# Nanobody mutations against a DUF4176 protein

The starting design is a nanobody modelled against the DUF4176 domain-containing protein of Allobaculum stercoricanis. Nothing here is tested at the bench: structures and binding effects alike are computed.

Target sequence: MKDFLPLGTIVTLKGGSKRVMIVGRLQQETNNQMIYDYSAVCWPEGMIDSKQVYLFNHEDLAMIWFIGYQDQEEFEVRASLERECSKLNRQSTSL

Starting nanobody: DVQLVESGGGLVQPGGSLRLSCAASESNFSRYFMAWYRQGPGEQRELVAVIDSRGITYYADSVKGRFTISRDNAKNMVYLLMSNLRPEDTAVYYCNRLSGGPWGQGTQVTVSS

A model of the two together, with the target as the first chain:
């Protein structure tokens, strides 16, 4: 079971060097039923275009550059996301 | 007022080893991602290693295979085992549960022949 990165965490993805900042977790793509662990925007540019969002899974991470803010509220959401992710993985196959 | 206290630094020859320790305040320690950072002379602080609440680890490329982060949730401790040390590892090392601070005093590691 994976531990979701906090919002605001800055990472690079396998196969690339551009840093991205996580802005969403357990995100469903609007055009299909695909669910991704994360949505992110370019670092440091941010959300330049409302449609310019990276979607990726935890397995796609290469390096963490900055850990986002953590507190009790974030811990509770993180735990809830992990439970929801476990339910989805047991009931469906993601690509 | 208990905060983050780093220790275990020192002067060591290239190829040597050191184990850094971080004592953290008692509440909610087991739920935090914890990290080690370092800051060399005239440089910005950089992330070195991360350990999540379940013990999964992540490393900067420059230290992979040489450094190991670990935690003891019962003792509220984080450790950094540094092996095969190089002069470029010379820095003040900090642990932190928050990426933005507040920072402790850190512990100096100097790798010099």
């Amino acid at each position: 079971m994976k531990d979701f990165l906090p919002l605001g965490t800055i990472v690079t993805l396998k196969g690339g060097s551009k840093r991205v900042m996580i802005v969403g977790r357990l995100q469903q793509e609007t055009n299909n039923q695909m669910i991704y662990d994360y949505s992110a925007v370019c670092w440091p540019e941010g959300m330049i275009d409302s449609k310019q969002v990276y979607l990726f899974n935890h397995e796609d991470l290469a390096m963490i550059w900055f850990i986002g803010y953590q507190d009790q509220e974030e811990f509770e959401v993180r735990a809830s996301l992990e439970r929801e992710c476990s339910k989805l993985n047991r009931q469906s196959t993601s690509l | 007022d208990v905060q983050l206290v780093e220790s275990g630094g020192g002067l060591v020859q290239p190829g040597g080893s050191l184990r850094l320790s971080c004592a953290a305040s008692e509440s909610n320690f087991s739920r935090y991602f914890m990290a080690w950072y370092r800051q060399g002379p005239g440089e910005q602080r950089e992330l070195v290693a991360v350990i999540d609440s379940r013990g999964i680890t992540y490393y900067a490329d420059s230290v992979k295979g040489r450094f190991t982060i670990s935690r003891d949730n019962a003792k509220n401790m984080v450790y950094l085992l540094m092996s095969n040390l190089r002069p470029e590892d010379t820095a003040v090392y900090y642990c932190n549960r928050l990426s933005g601070g507040p920072w402790g005093q850190g512990t100096q590691v100097t790798v010099s022949s």

Numbering runs sequentially along each chain. The binder's CDR1 lies against the target's N-terminal loop, Gln70 and the helix bearing Phe75. CDR2 reaches from target Asp3 to the strand around Ile64, while CDR3 follows target Phe66 to Gln70. Each trial mutates the running best.

## Serine 53 to asparagine, tyrosine 58 to leucine

In CDR2, Ser53 hydrogen-bonds to target Asp3, while Tyr58 hydrogen-bonds to target His58 and rests on Ile64. Under these mutations, predicted binding is worse. No reliable pose emerges. Leucine lacks the hydroxyl and asparagine may fit poorly, but their effects cannot be separated.

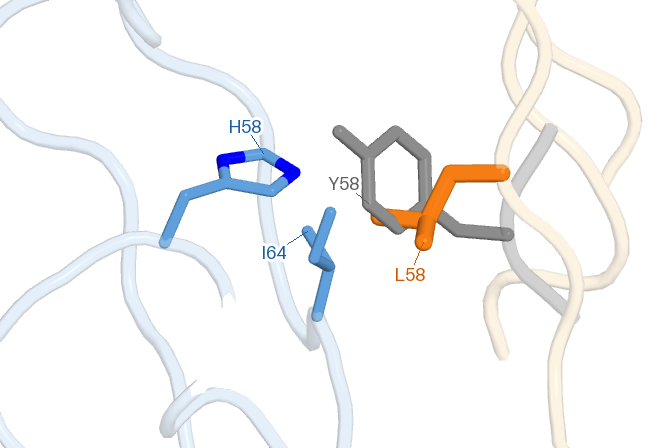
Tyrosine 58 to leucine near target His58 and Ile64, with the old side chain gray, the new one orange and target residues blue. Here and below, any dashes link polar atoms that lie close in one sampled model; a bond that most other predictions lack is treated as absent in the text.

## Arginine 31 to lysine

Arg31 in CDR1 lies against target Phe75, and its backbone hydrogen-bonds to target Arg78. What lysine does to modelled binding is leave it about as is. Both contacts persist, suggesting that neither needs the guanidinium group.

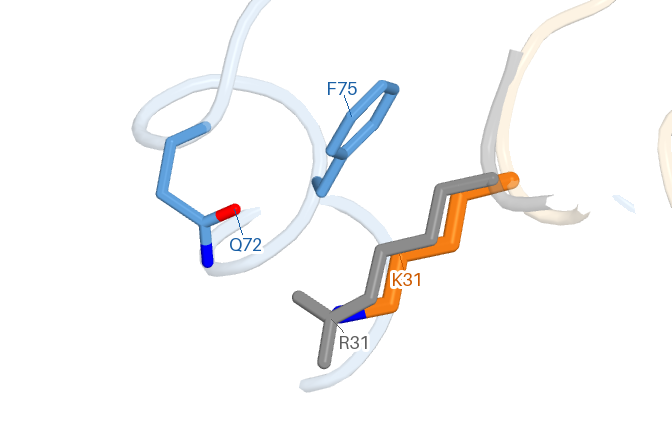
Arginine 31 to lysine, with target Gln72 and Phe75.

## Serine 99 to glycine

Ser99 in CDR3 touches target Phe66 and hydrogen-bonds to the Ile67 backbone. With glycine in place, the target is predicted to be engaged about as well as by the running best. Glycine only grazes those residues, so the serine's contacts probably contribute little.

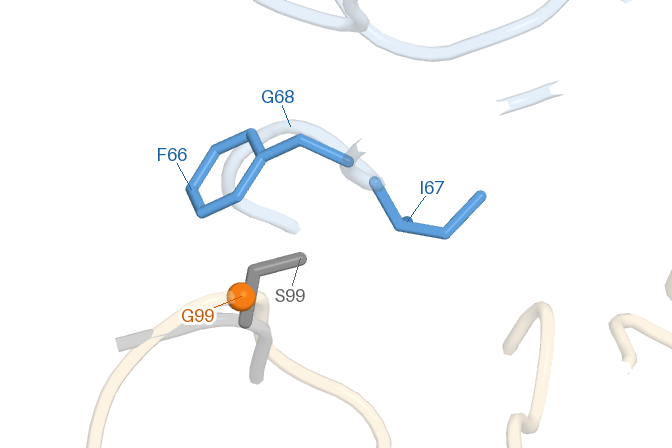
Serine 99 to glycine, with target Phe66, Ile67 and Gly68.

## Valine 50 to arginine, arginine 54 to aspartate

In CDR2, Val50 sits against target Ile64 and Ile67, and Arg54 forms a salt bridge with target Glu82. Under this pair, computed binding is worse. The placement becomes uncertain. Either a charge on the hydrophobic patch or an acid facing Glu82 could be responsible.

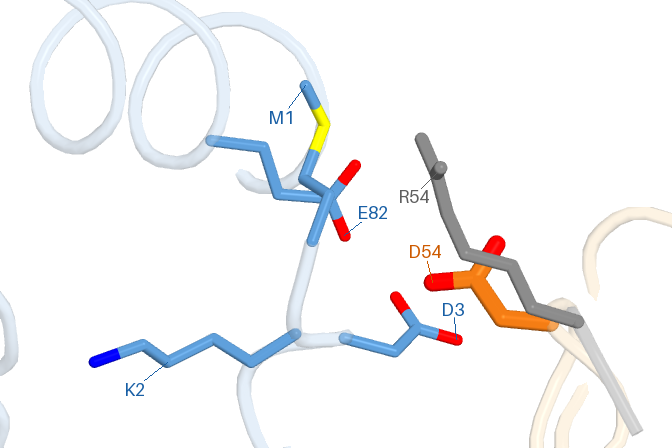
Arginine 54 to aspartate, overlaid on the earlier pose, with target Met1, Lys2, Asp3 and Glu82.

## Tyrosine 32 to glutamate, phenylalanine 33 to alanine

In CDR1, Tyr32 contacts target Gln70 and Phe75. Phe33 nestles among target Asp3, Leu5, Pro6, Ile67, Gln70 and Arg78, its backbone bonded to Gln70. The pair's expected effect is to weaken binding. No dependable pose remains, perhaps because so much nonpolar surface disappears at once.

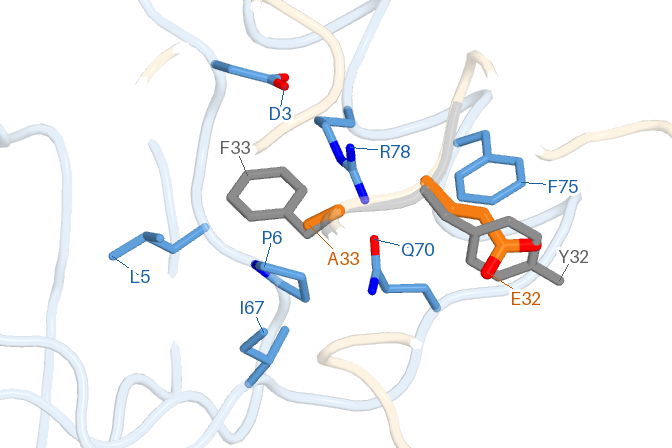
Phenylalanine 33 to alanine and tyrosine 32 to glutamate, overlaid on the earlier pose, with target Asp3, Leu5, Pro6, Ile67, Gln70, Phe75 and Arg78.

## Aspartate 52 to asparagine

Asp52 in CDR2 presses against target Asp3, bringing like charges together. With asparagine in place, predicted engagement roughly matches the running best. The contact survives without the repulsion, which apparently costs little.

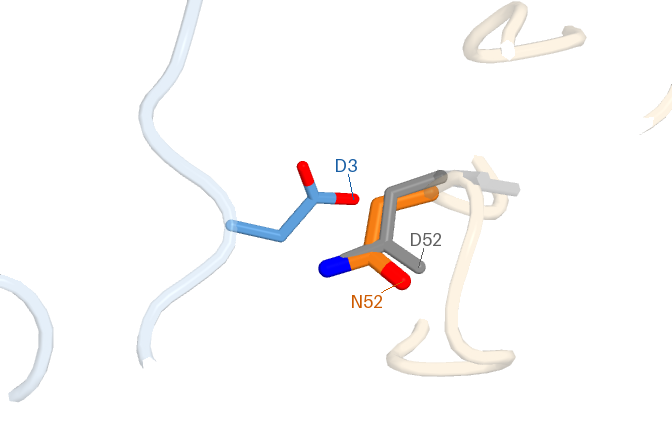
Aspartate 52 to asparagine beside target Asp3.

## Isoleucine 56 to histidine

Ile56 in CDR2 has no consistent target contact. Under this mutation, modelled binding is better, and His56 is carried forward. It merely brushes target Met1, while binder Phe33 gains contact with target Phe4. These small changes do not clearly explain the gain.

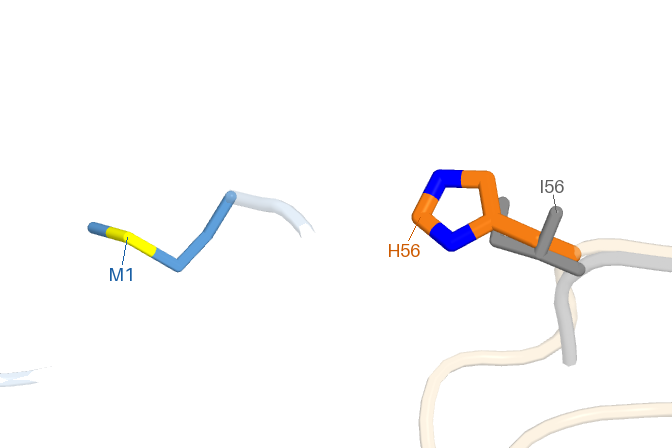
Isoleucine 56 to histidine near target Met1.

## Tyrosine 58 to serine, serine 99 to phenylalanine

Binder Tyr58 meets target His58 and Ile64, and binder Ser99 meets target Phe66 and the Ile67 backbone. What this pair does to predicted binding is weaken it greatly. The model finds no convincing pose. Lost packing at 58, crowding at 99, or both may be the cause.

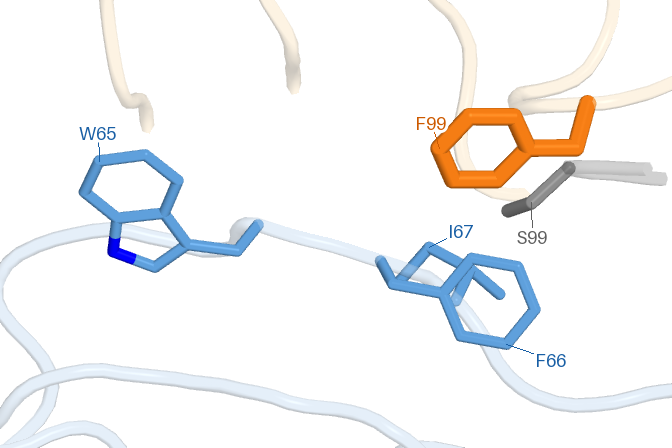
Serine 99 to phenylalanine, with target Trp65, Phe66 and Ile67.

## Tyrosine 32 to asparagine, serine 99 to valine

Binder Tyr32 leans on target Gln70 and Phe75, while binder Ser99 bonds to the target's Ile67 backbone. With both replaced, computed engagement is far worse than for the running best. The pose is again unresolved. Branched valine may fit poorly against the target's loop, though asparagine's share is unknown.

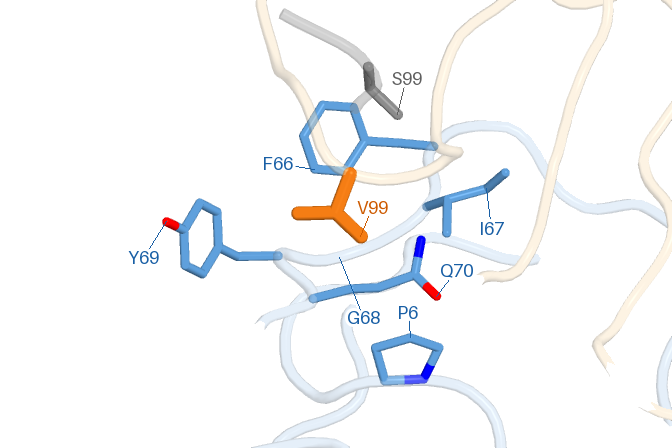
Serine 99 to valine, overlaid on the earlier pose, with target Pro6 and Phe66 through Gln70.

## Arginine 31 to tyrosine

Binder Arg31 now hydrogen-bonds to the target's Phe75 backbone, besides touching Phe75 and bonding to Arg78. Under this mutation, predicted binding is better, and Tyr31 is kept. It retains the packing and the Arg78 bond, and its ring plausibly suits Phe75.

Elsewhere, binder Asp52 gains a hydrogen bond to the target's Asp3 backbone, binder Arg54 a salt bridge to Asp3, and binder His56 contact with target Lys2. Binder Phe33 leaves target Phe4.

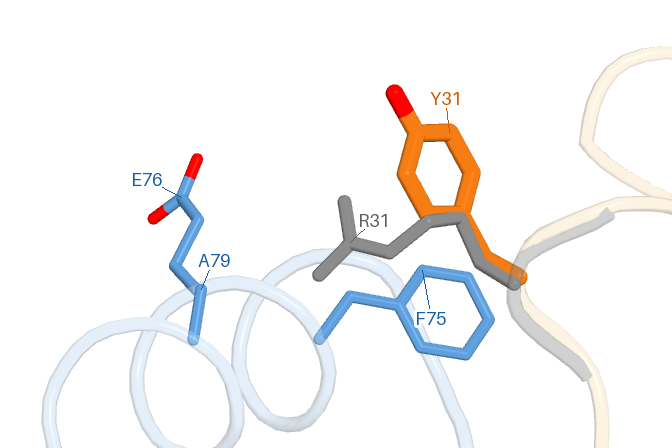
Arginine 31 to tyrosine, with target Phe75, Glu76 and Ala79.

## Alanine 35 to tyrosine

Ala35 in CDR1 scarcely reaches target Ile67. Tyrosine's modelled effect is to weaken binding. Binder Tyr35 and Phe33 both gain packing against Ile67, but binder Asp52 and Arg54 lose their bonds to target Asp3, and binder Asn28 leaves target Phe75. The added bulk probably shifts the nanobody.

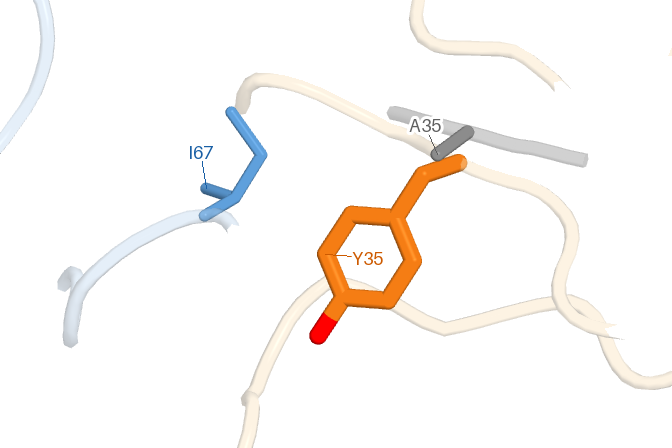
Alanine 35 to tyrosine beside target Ile67.

## Aspartate 52 to tyrosine, serine 99 to phenylalanine

Binder Asp52 bonds to the target's Asp3 backbone, and binder Ser99 adjoins target Phe66 and Ile67. With both rings in place, the target is predicted to be engaged far worse than by the running best. No trustworthy pose is found. Crowding at either site is plausible, and both variants carrying Phe99 fare similarly.

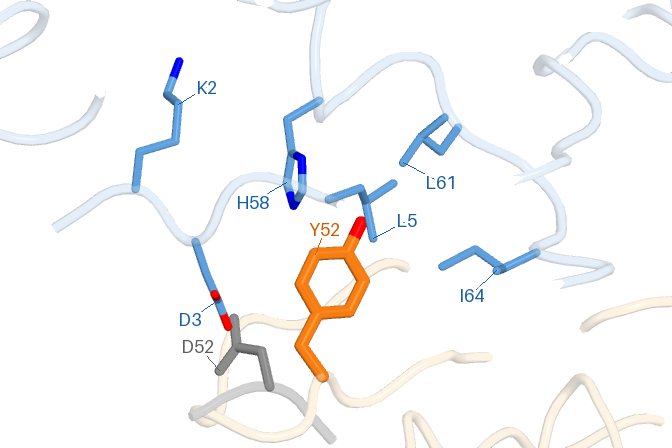
Aspartate 52 to tyrosine, with target Lys2, Asp3, Leu5, His58, Leu61 and Ile64.

## Phenylalanine 33 to isoleucine, leucine 98 to asparagine

Binder Phe33 contacts target Asp3, Leu5, Pro6, Gln70 and Arg78, while Leu98 in CDR3 rests on target Tyr69. Under this pair, computed binding is far better, and both mutations are kept.

Ile33 preserves the earlier contacts. Asn98 touches target Phe66, hydrogen-bonds to the Ile67 backbone and pairs backbone to backbone with Gln70. Binder Ser99 trades its old contacts for a backbone bond to target Tyr69. Binder Arg54 gains a bond to the target's Met1 backbone, and binder Asn28 loses target Phe75. A polar residue seems suited to the loop's exposed backbone, but neither mutation is tested alone.

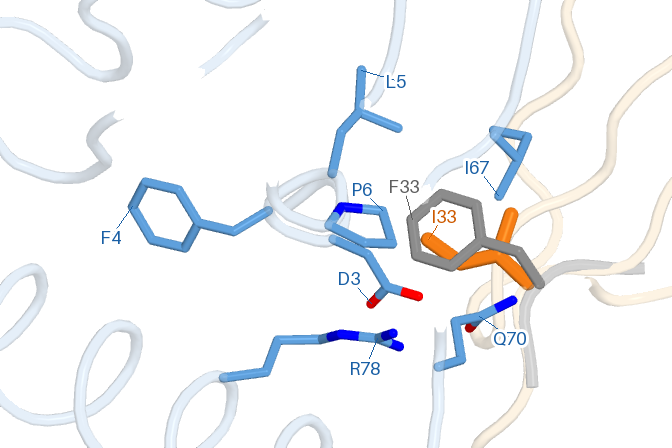
Phenylalanine 33 to isoleucine, with target Asp3 through Pro6, Ile67, Gln70 and Arg78.

## Tyrosine 32 to serine, tyrosine 59 to glycine

Binder Tyr32 contacts target Gln70 and Phe75, and Tyr59 in CDR2 skims target Met63. What the pair does to expected binding is leave it essentially unchanged, and neither is kept. Ser32 still touches Phe75, and Gly59 stays marginal. Binder residues 98 and 99 lose their hydrogen bonds, perhaps offset by new packing, including binder Leu47 against target Ile67.

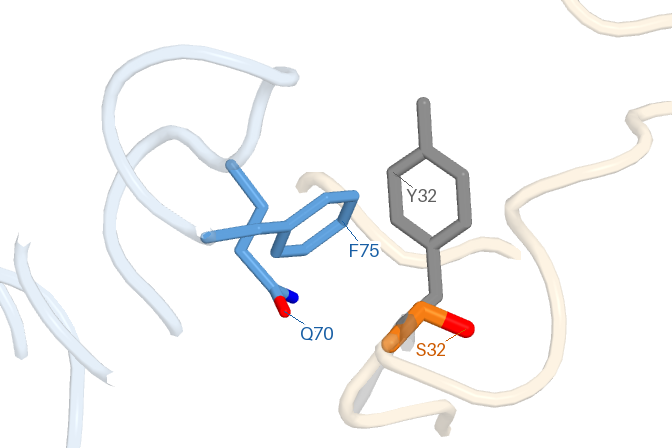
Tyrosine 32 to serine, with target Gln70 and Phe75.

## Arginine 54 to glycine

Binder Arg54 forms salt bridges with target Asp3 and Glu82, and touches and hydrogen-bonds to target Met1. With glycine in place, modelled engagement is worse than for the running best. Only a faint contact with Asp3 remains, and contacts shift in CDR1 and CDR3. Losing the positive charge between these acids is the likely cause.

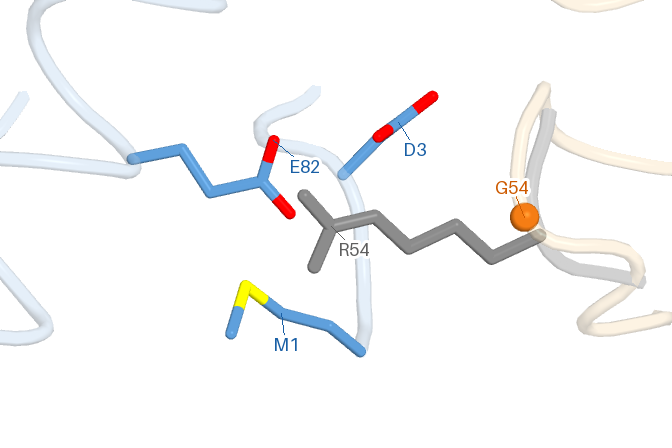
Arginine 54 to glycine, with target Met1, Asp3 and Glu82.

## Tyrosine 31 to arginine, serine 99 to glycine

Binder Tyr31 lies on target Phe75, and the backbones of binder residues 31 and 99 bond to target Arg78 and Tyr69, respectively. Under this pair, predicted binding is about the same, so the running best stands. Arg31 regains its bond to the Phe75 backbone, Gly99 loses the Tyr69 bond, and binder Asn98 rearranges its contacts. Tyrosine's earlier advantage may depend on context.

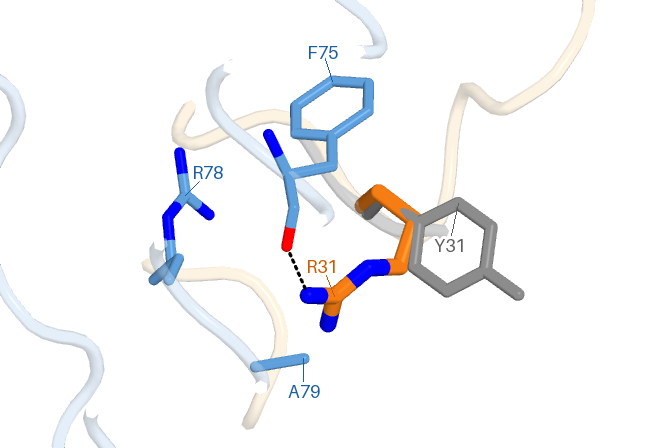
Tyrosine 31 to arginine, with target Phe75, Arg78 and Ala79.

## Tyrosine 59 to valine, serine 99 to asparagine

Binder Tyr59 hardly meets target Met63, and binder Ser99 bonds through its backbone to target Tyr69. The pair's computed effect is to strengthen binding, and both mutations are kept. Val59 makes no steady contact and Asn99 keeps the same bond, so the contacts do not explain the improvement.

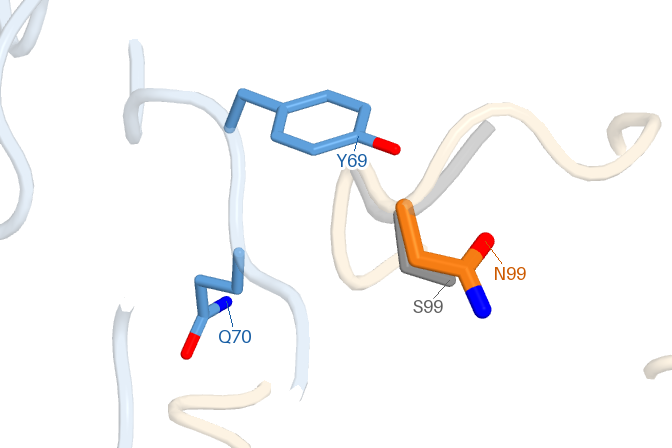
Serine 99 to asparagine, with target Tyr69 and Gln70.

## The resulting design

The overall best carries Tyr31, Ile33, His56, Val59, Asn98 and Asn99. It is predicted to bind far better than the start, with a confidently modelled interface.

Final nanobody: DVQLVESGGGLVQPGGSLRLSCAASESNFSYYIMAWYRQGPGEQRELVAVIDSRGHTYVADSVKGRFTISRDNAKNMVYLLMSNLRPEDTAVYYCNRNNGGPWGQGTQVTVSS

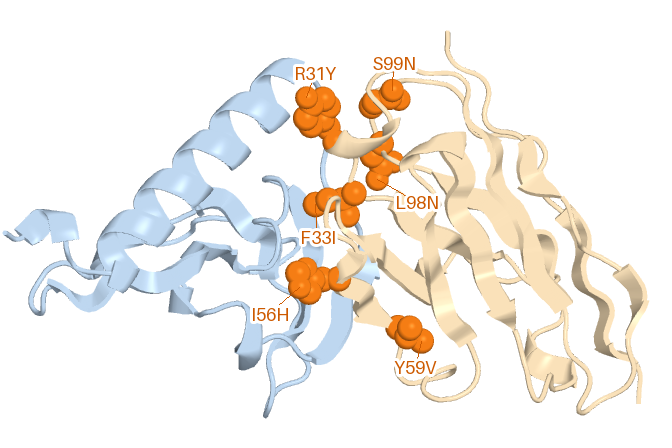
The final complex, with the target pale blue, the binder pale orange and mutated side chains as orange spheres.

## What the target wants

The predictions favor a hydrophobic side chain at binder position 33, against target Leu5, Pro6 and Ile67, with Leu47, Val50 and Tyr58 covering the strand around target Ile64. Target Phe75 accepts tyrosine or a long basic residue at binder position 31. The binder's Arg54 suits target Asp3 and Glu82, with Ser53 also bonding to Asp3 and aspartate or asparagine fitting at 52. Histidine is preferred to isoleucine at 56. Along target Phe66 to Gln70, the favored design uses asparagines at 98 and 99 to form hydrogen bonds involving the backbone.

The predictions argue against removing Arg54 or placing tyrosine at 35. Evidence from paired mutations alone also cautions against phenylalanine or valine at 99, a charge at 50, a ring at 52, alanine at 33 and replacing Tyr58.